# Tuning a nanobody's CDR3 against an Rv3235 family protein

A phenylalanine on a loop is the most distinctive residue of this site on an Rv3235 family protein from Micrococcaceae, where it lies near helices bearing both hydrophobic and charged side chains. Every structure and outcome below reflects a computed view of the interface rather than a laboratory measurement.

Target sequence: MDRIFRRPAVTASERKTVLELSHAVSRAVFEIIAGYRSVGQLAFVMEPECVKKLRAQAILQTGGYTLQPEPGTSHGQVRSLHLWPTLSGAYECSVIVAFKHRVRAVALRIEPWHGRWQITNVEMI

Starting nanobody: QVQLVESGGGSVQAGGSLRLSCAASGNISSFYAMGWFRQGPGKEREGVASINTGSGSTYYTDSVKGRFTISQDNAKNTIYLQMNSLKPEDTAMYFCAGTRLRNDYLLKPVLYQYWGRGTQVTVSS

Modelled complex:
Amino acid sequence: MDRIFRRPAVTASERKTVLELSHAVSRAVFEIIAGYRSVGQLAFVMEPECVKKLRAQAILQTGGYTLQPEPGTSHGQVRSLHLWPTLSGAYECSVIVAFKHRVRAVALRIEPWHGRWQITNVEMI
Amino acid sequence: QVQLVESGGGSVQAGGSLRLSCAASGNISSFYAMGWFRQGPGKEREGVASINTGSGSTYYTDSVKGRFTISQDNAKNTIYLQMNSLKPEDTAMYFCAGTRLRNDYLLKPVLYQYWGRGTQVTVSS
């Protein structure tokens, strides 16, 4: 059973890559929603429809204005990250990010795309 | 679109030195970080050295610490890799890369968005 789902050393490296991508993206998503970061900075790792959805969410949250962050509000720290491979070769990820006064969660779907990894869904919780 | 062009690769004997250059077609201060990556035959691309272009902070993989030095020249929109005490194990295609995405994984290729075509470094015993 385990050998069917265990991958060569390259495949083990794959999980680490997706974890690192998910870690960086989860923090950036909250900065985008808060208005401190352009969604364009994630476009190189996001499916275009996902970029469009995230931009729309940022506009709803900020009214379309660029905001100045209060100290500590833009720099969340990942408290936990759980990553599950799917049978289709994708990953589902849930990330808990702690901020000064609150804890936020985001769910990501990550799919292989042209030899790289691409975020295909972002859901705020 | 920013283009990155590496130069300075070549063949040297073990113990020798080489200096790689990476010229950017745009302003390198617009990046969060730039770095050097390498890929040997049958191996995955790995981070060698990186620099936060704003703060000047530098990061190195363990196998090159004390031997390699990354630096930047903002006036020339160029980063450098000074490689001293070269070993046969340093033989690889060396790539320059840049990213605008703030992250904590500056030696990991998955978070770099702009790439050069590479320059070959060969170290003979």

The 125-residue binder engaged the target through its third hypervariable loop, CDR3, apart from a hydrogen bond between framework E44 and target S13. Each round mutated CDR3 of the incumbent, the best design so far. Residues belong to the binder unless identified as the target's.

## Round 1: L to N at position 101, L to Y at position 111

L101 had rested against target L42 and F44, and L111 against target L21 and A24. One would expect this variant to bind far more weakly than the starting design, which was retained. No reliable pose emerged. Putting a polar amide and a bulky ring at two hydrophobic contacts may have disrupted either or both.

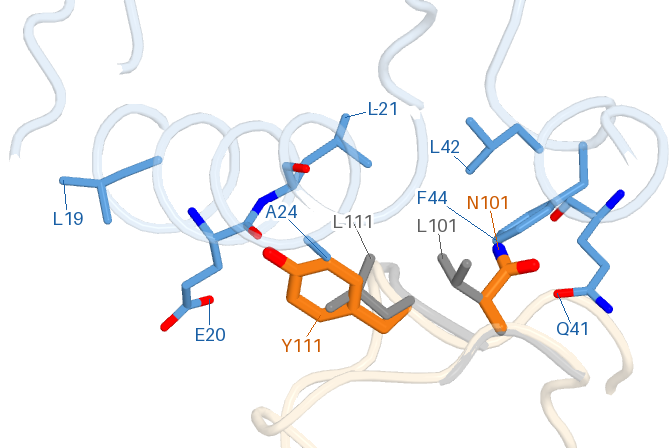
L to N at 101 and L to Y at 111 on the earlier pose, with old side chains gray, new ones orange and target residues, including L21 and F44, blue. In every panel, a dashed line is a polar contact in that particular model; the text follows the consensus of the predictions, so the two can differ.

## Round 2: R to K at position 102, Y to N at position 105

R102 had formed a salt bridge with target E31 and a hydrogen bond with target H75, close to the like-charged target R27 and R37. Y105 had lain against target E20 and H23. Predicted binding suffered badly, and the pair was dropped. The binder could not be placed with confidence, perhaps because lysine has less reach than arginine or because asparagine offers little packing surface.

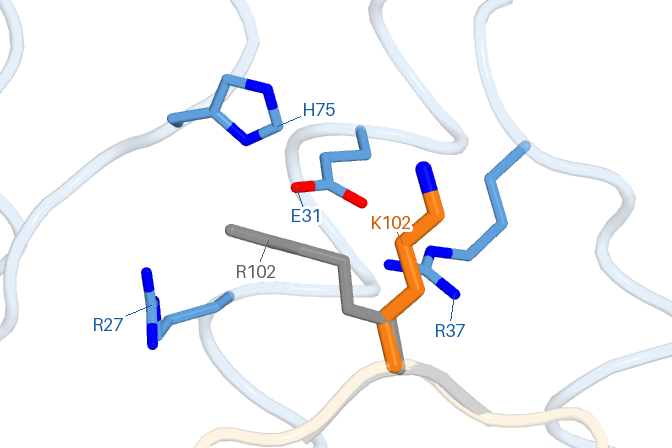
R to K at 102 on the earlier pose, with target R27, E31, R37 and H75.

## Round 3: L to F at position 101, L to D at position 111

These leucines had covered the hydrophobic patch of target L21, A24, L42 and F44. The variant was predicted to associate far less readily than the incumbent and was discarded. Its pose was uncertain. Burying aspartate's charge would probably be costly, although the phenylalanine's effect could not be separated.

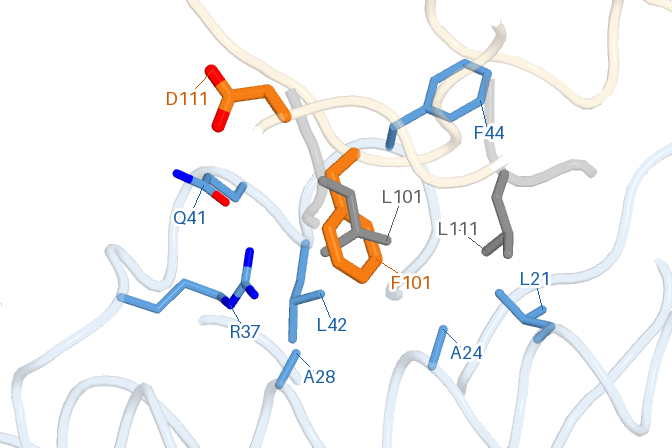
L to F at 101 and L to D at 111, with target L21, L42 and F44.

## Round 4: L to I at position 101, Y to F at position 105

L101 had touched target L42 and F44, and Y105 target E20 and H23. These conservative mutations were predicted to reduce affinity, so the incumbent stood. I101 exchanged target L42 for Q41, F105 kept the tyrosine's contacts, and K108 lost its salt bridge to target E20. The altered branching or missing hydroxyl may have nudged the loop.

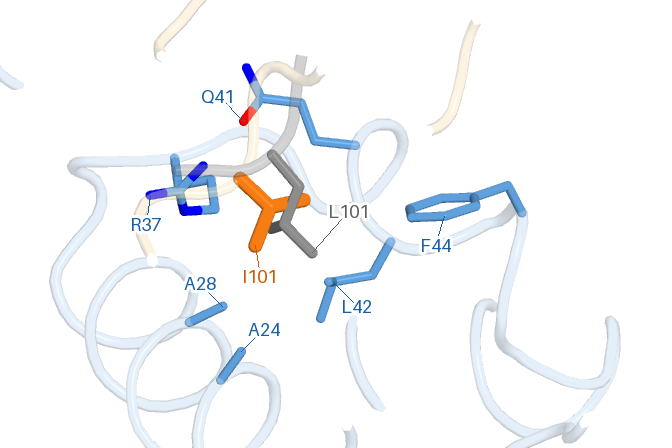
L to I at 101, with target Q41, L42 and F44.

## Round 5: Y to R at position 105, L to F at position 111

Y105 and L111 had shared one helix, the former at target E20 and H23, the latter at target L21 and A24. Computed affinity decreased sharply, and neither mutation was kept. No dependable pose showed arginine pairing with target E20. The helix may have been a poor fit for a flexible cation, a rigid ring or both.

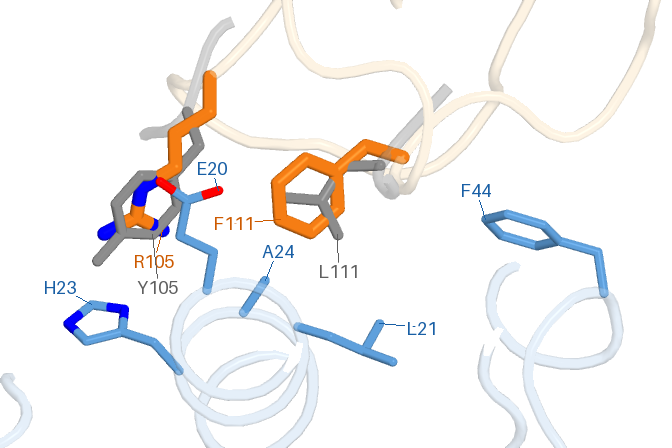
Y to R at 105 and L to F at 111, with target E20, L21 and H23.

## Round 6: R to Q at position 100, R to Y at position 102

R100 had only grazed target Q41, while R102 had engaged target E31 and H75 beside target R27 and R37. The pair appeared to improve modelled binding, and the variant became the incumbent.

Q100 packed against target Q41 and made a backbone hydrogen bond to target R37. Y102 hydrogen-bonded to target R27 and lay against it and target H75, while V110 gained contact with target L21. Removing positive charge near the target's arginines plausibly outweighed the lost salt bridge.

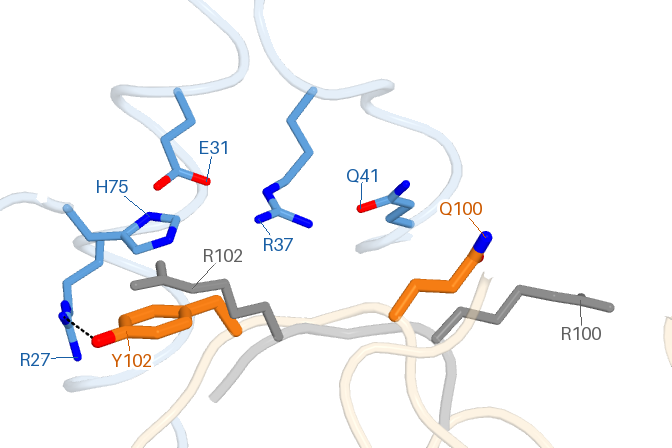
R to Q at 100 and R to Y at 102, with target R27, R37, Q41 and H75.

## Round 7: L to V at position 101, Y to F at position 102

L101 had contacted target L42 and F44, and Y102 target R27 and H75. One would expect this variant to bind about as tightly as the incumbent, which stayed. The pose shifted, with V101 meeting target Q41 and F44. F102 met target Q41 and P69 and made a backbone hydrogen bond to target R37. Gains such as a salt bridge from E44 to target K16 may have offset packing lost by Q100, Y105 and V110.

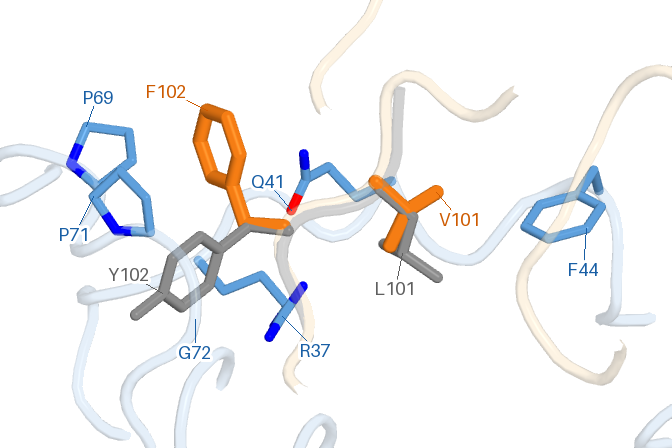
L to V at 101 and Y to F at 102 near target Q41, F44 and P69, with the old binder overlaid on the new pose.

## Round 8: Y to R at position 102, N to E at position 103

Y102 had lain against target R27 and H75, whereas N103 had scarcely reached target A24. Predicted binding improved, and both mutations were carried forward.

E103 packed against target A24 and formed a salt bridge with target R27. The restored R102 took a new role, hydrogen-bonding to the backbone of target Y36 and, through its own backbone, to target R37 and Q41. Q100, L101 and Y105 each gave up some packing. The neighboring acid may have made arginine easier to accommodate on this positive surface.

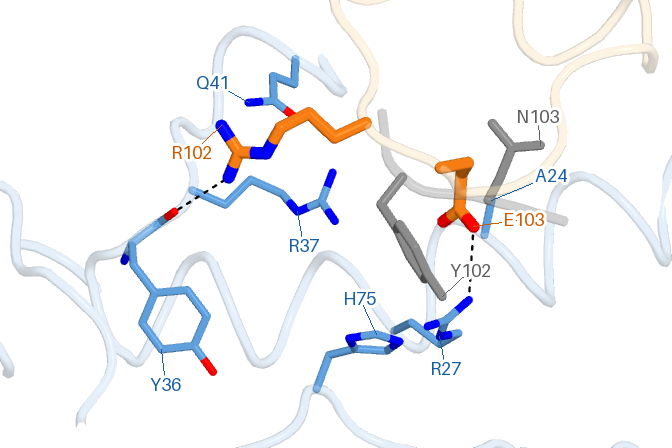
Y to R at 102 and N to E at 103, with target R27, Y36, R37 and Q41.

## Round 9: D to S at position 104, Y to R at position 112

In the incumbent, D104 had only brushed target R27 and H75, and Y112 target F44. The variant was predicted to associate far less readily and was set aside. No convincing pose was found. The faint original contacts did not explain this, though both mutations made the loop more positive.

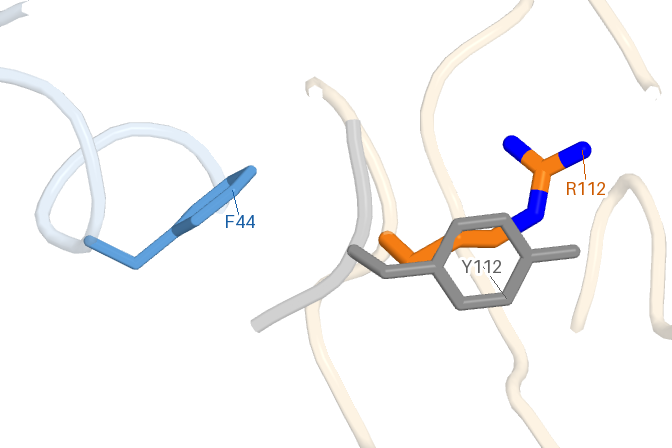
Y to R at 112, with target F44.

## Round 10: V to L at position 110, Y to F at position 112

V110 had sat against target T17 and L21, and Y112 had skimmed target F44. The mutations were predicted to reduce affinity greatly and were rejected. L110 additionally reached target W117, and Q100, E103 and Q113 gained contacts. However, R102 lost its backbone hydrogen bonds and L111 left target A24, suggesting that the loop had been displaced from more valuable interactions.

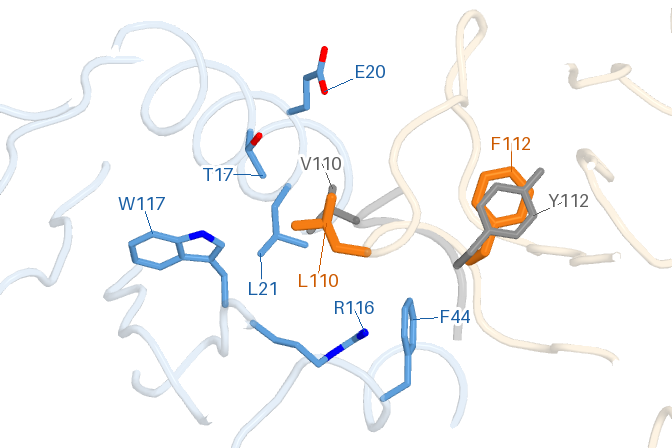
V to L at 110 and Y to F at 112, with target L21, F44 and W117.

## Round 11: E to D at position 103, L to M at position 111

E103 had paired with target R27, L111 had touched target L21, and both had met target A24. Computed affinity decreased steeply, leaving the incumbent in place. D103 lacked the salt bridge, M111 traded target L21 for E20, and R102 again lost its backbone hydrogen bonds. A shorter acid or an unbranched hydrophobe may have seated the loop less securely.

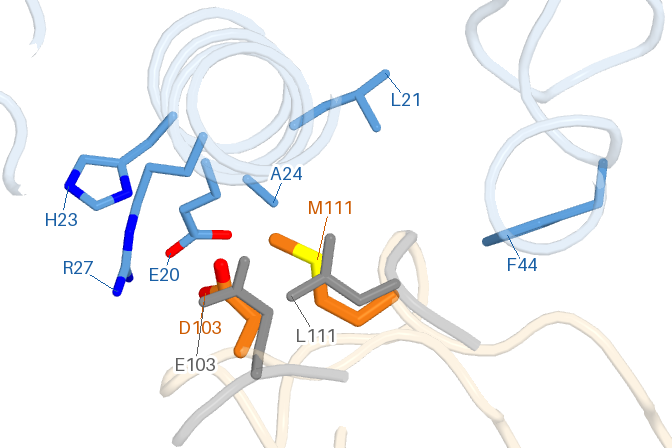
E to D at 103 and L to M at 111, with target L21, A24 and R27.

## Round 12: L to R at position 101, Y to F at position 112

L101 had packed against target F44, which Y112 touched only lightly. The pair appeared to impair modelled binding severely and was dropped. No trustworthy pose resulted. Arginine probably suited the hydrophobic patch poorly, but F112 had also featured in round 10 and could have contributed.

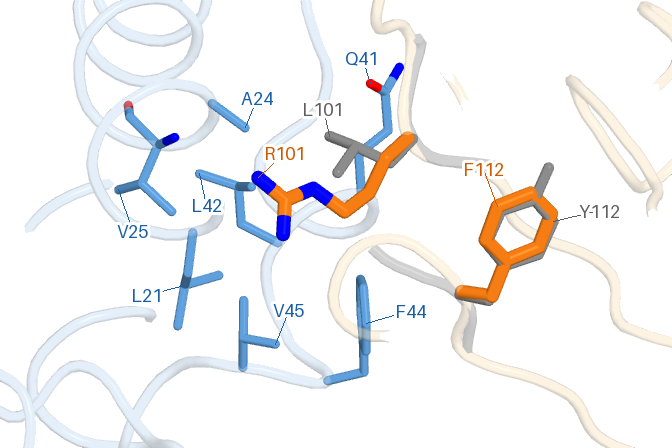
L to R at 101 and Y to F at 112 on the earlier pose, with target L42 and F44.

## Round 13: E to D at position 103, D to V at position 104

E103 had engaged target A24 and R27, while D104 lay at the fringe of target R27 and H75. One would expect this variant to bind more weakly than the incumbent, which was kept. D103 hydrogen-bonded to target H23 and the backbone of target A24 but formed no salt bridge, and V104 made no lasting contact. Poorer charge matching may have been responsible.

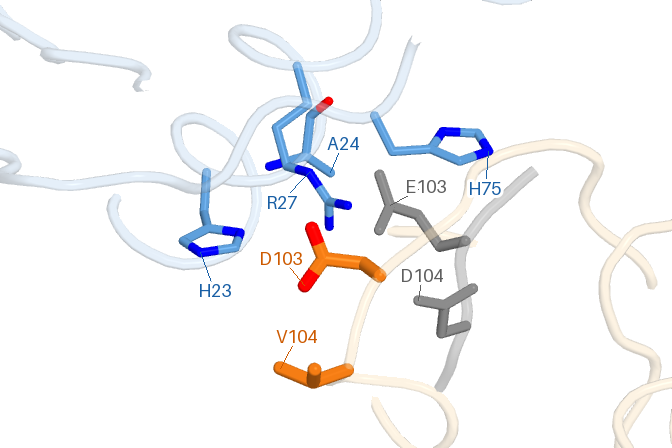
E to D at 103 and D to V at 104, with target H23, A24 and R27.

## Round 14: L to Y at position 101, Q to L at position 113

Both original residues had leaned on target F44. Predicted binding suffered heavily, and the incumbent remained. The binder's placement was unresolved, so contacts offered no explanation, although changing two partners of the same ring may have spoiled the fit around it.

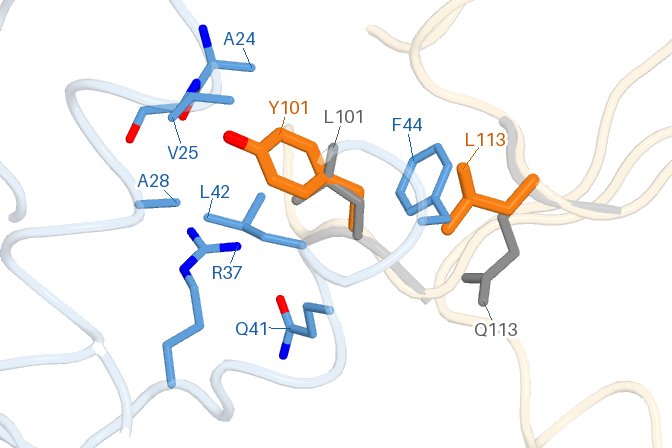
L to Y at 101 and Q to L at 113 on the earlier pose, with target L42 and F44.

## Round 15: L to Q at position 111, Y to E at position 112

L111 had covered target L21 and A24, with Y112 marginally touching target F44. The variant was predicted to associate far less readily than the incumbent and was discarded. It had no well-defined pose. Polar replacements presumably matched this hydrophobic surface poorly.

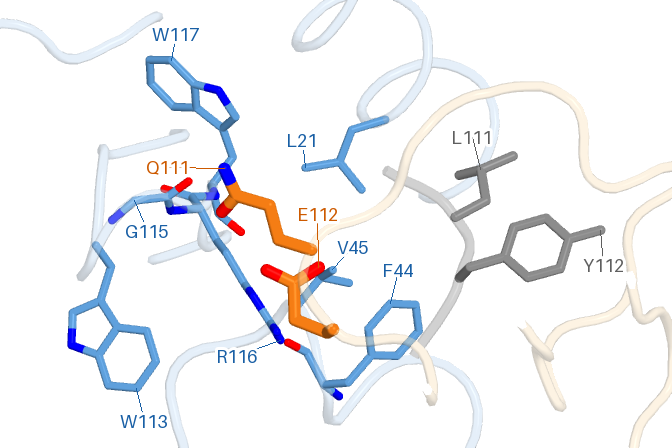
L to Q at 111 and Y to E at 112 on the earlier pose, with target L21, F44 and R116.

## Round 16: L to Y at position 101, D to E at position 104

L101 had rested on target F44, and D104 had made glancing contact with target R27 and H75. The pair was predicted to enhance affinity, and the variant became the incumbent.

Y101 packed against target R37 and L42, and Q113 gained a backbone hydrogen bond to target R116. E104 had no persistent partner, and E103 lost its contacts with target A24 and R27. The ring's broader surface may have compensated, though neither mutation was tested alone. Because round 14 also carried Y101, its poor result probably involved the replacement of Q113 or the absence of E104.

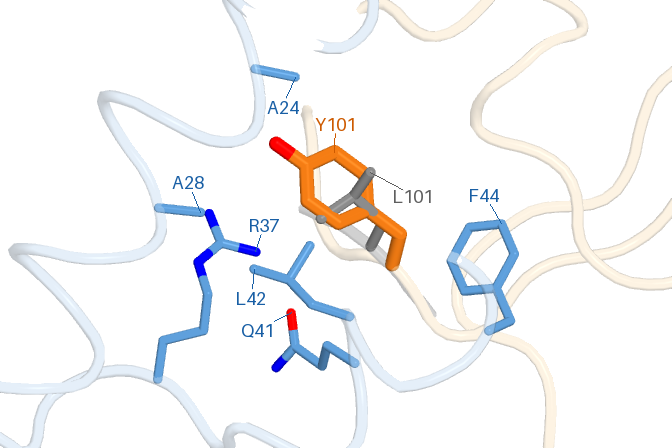
L to Y at 101, with target R37, L42 and F44.

## The resulting design

The round 16 variant was the best overall, with a confidently modelled interface and far better predicted binding than the start. It carried R to Q at position 100, L to Y at 101, N to E at 103 and D to E at 104.

Final nanobody: QVQLVESGGGSVQAGGSLRLSCAASGNISSFYAMGWFRQGPGKEREGVASINTGSGSTYYTDSVKGRFTISQDNAKNTIYLQMNSLKPEDTAMYFCAGTQYREEYLLKPVLYQYWGRGTQVTVSS

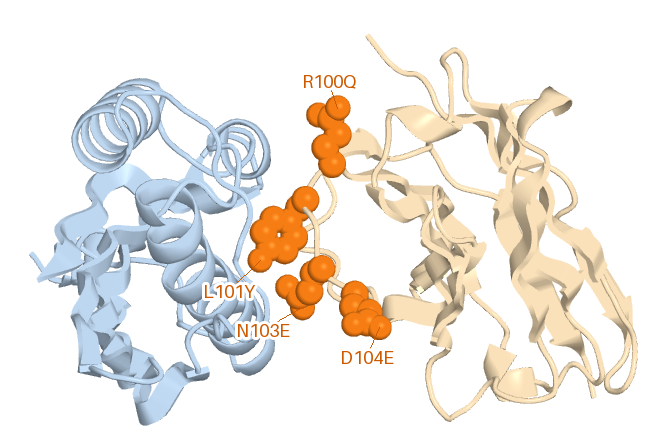
The final complex, with the target pale blue, the binder pale orange and side chains differing from the start as orange spheres.

## What this target wants from a binder

The predictions favored uncharged packing groups over the target's hydrophobic patch: Y101 against target R37 and L42, V110 against target T17 and L21, L111 against target A24, and Q113 against target F44. Backbone hydrogen bonds tied R102 to target R37 and Q41, and Y112 and Q113 to target R116. K108 against target E20 and E44 bonded to target S13 completed the interface.

Near the target's arginines, the predictions favored a less positive loop, with glutamine at 100 and glutamates at 103 and 104, although the final design had no salt bridge there. They disfavored variants with asparagine or arginine at 101, aspartate at 103, or leucine at 110 or 113, and every variant that replaced Y105, L111 or Y112. Because all mutations came in pairs, these preferences for individual positions remain inferences.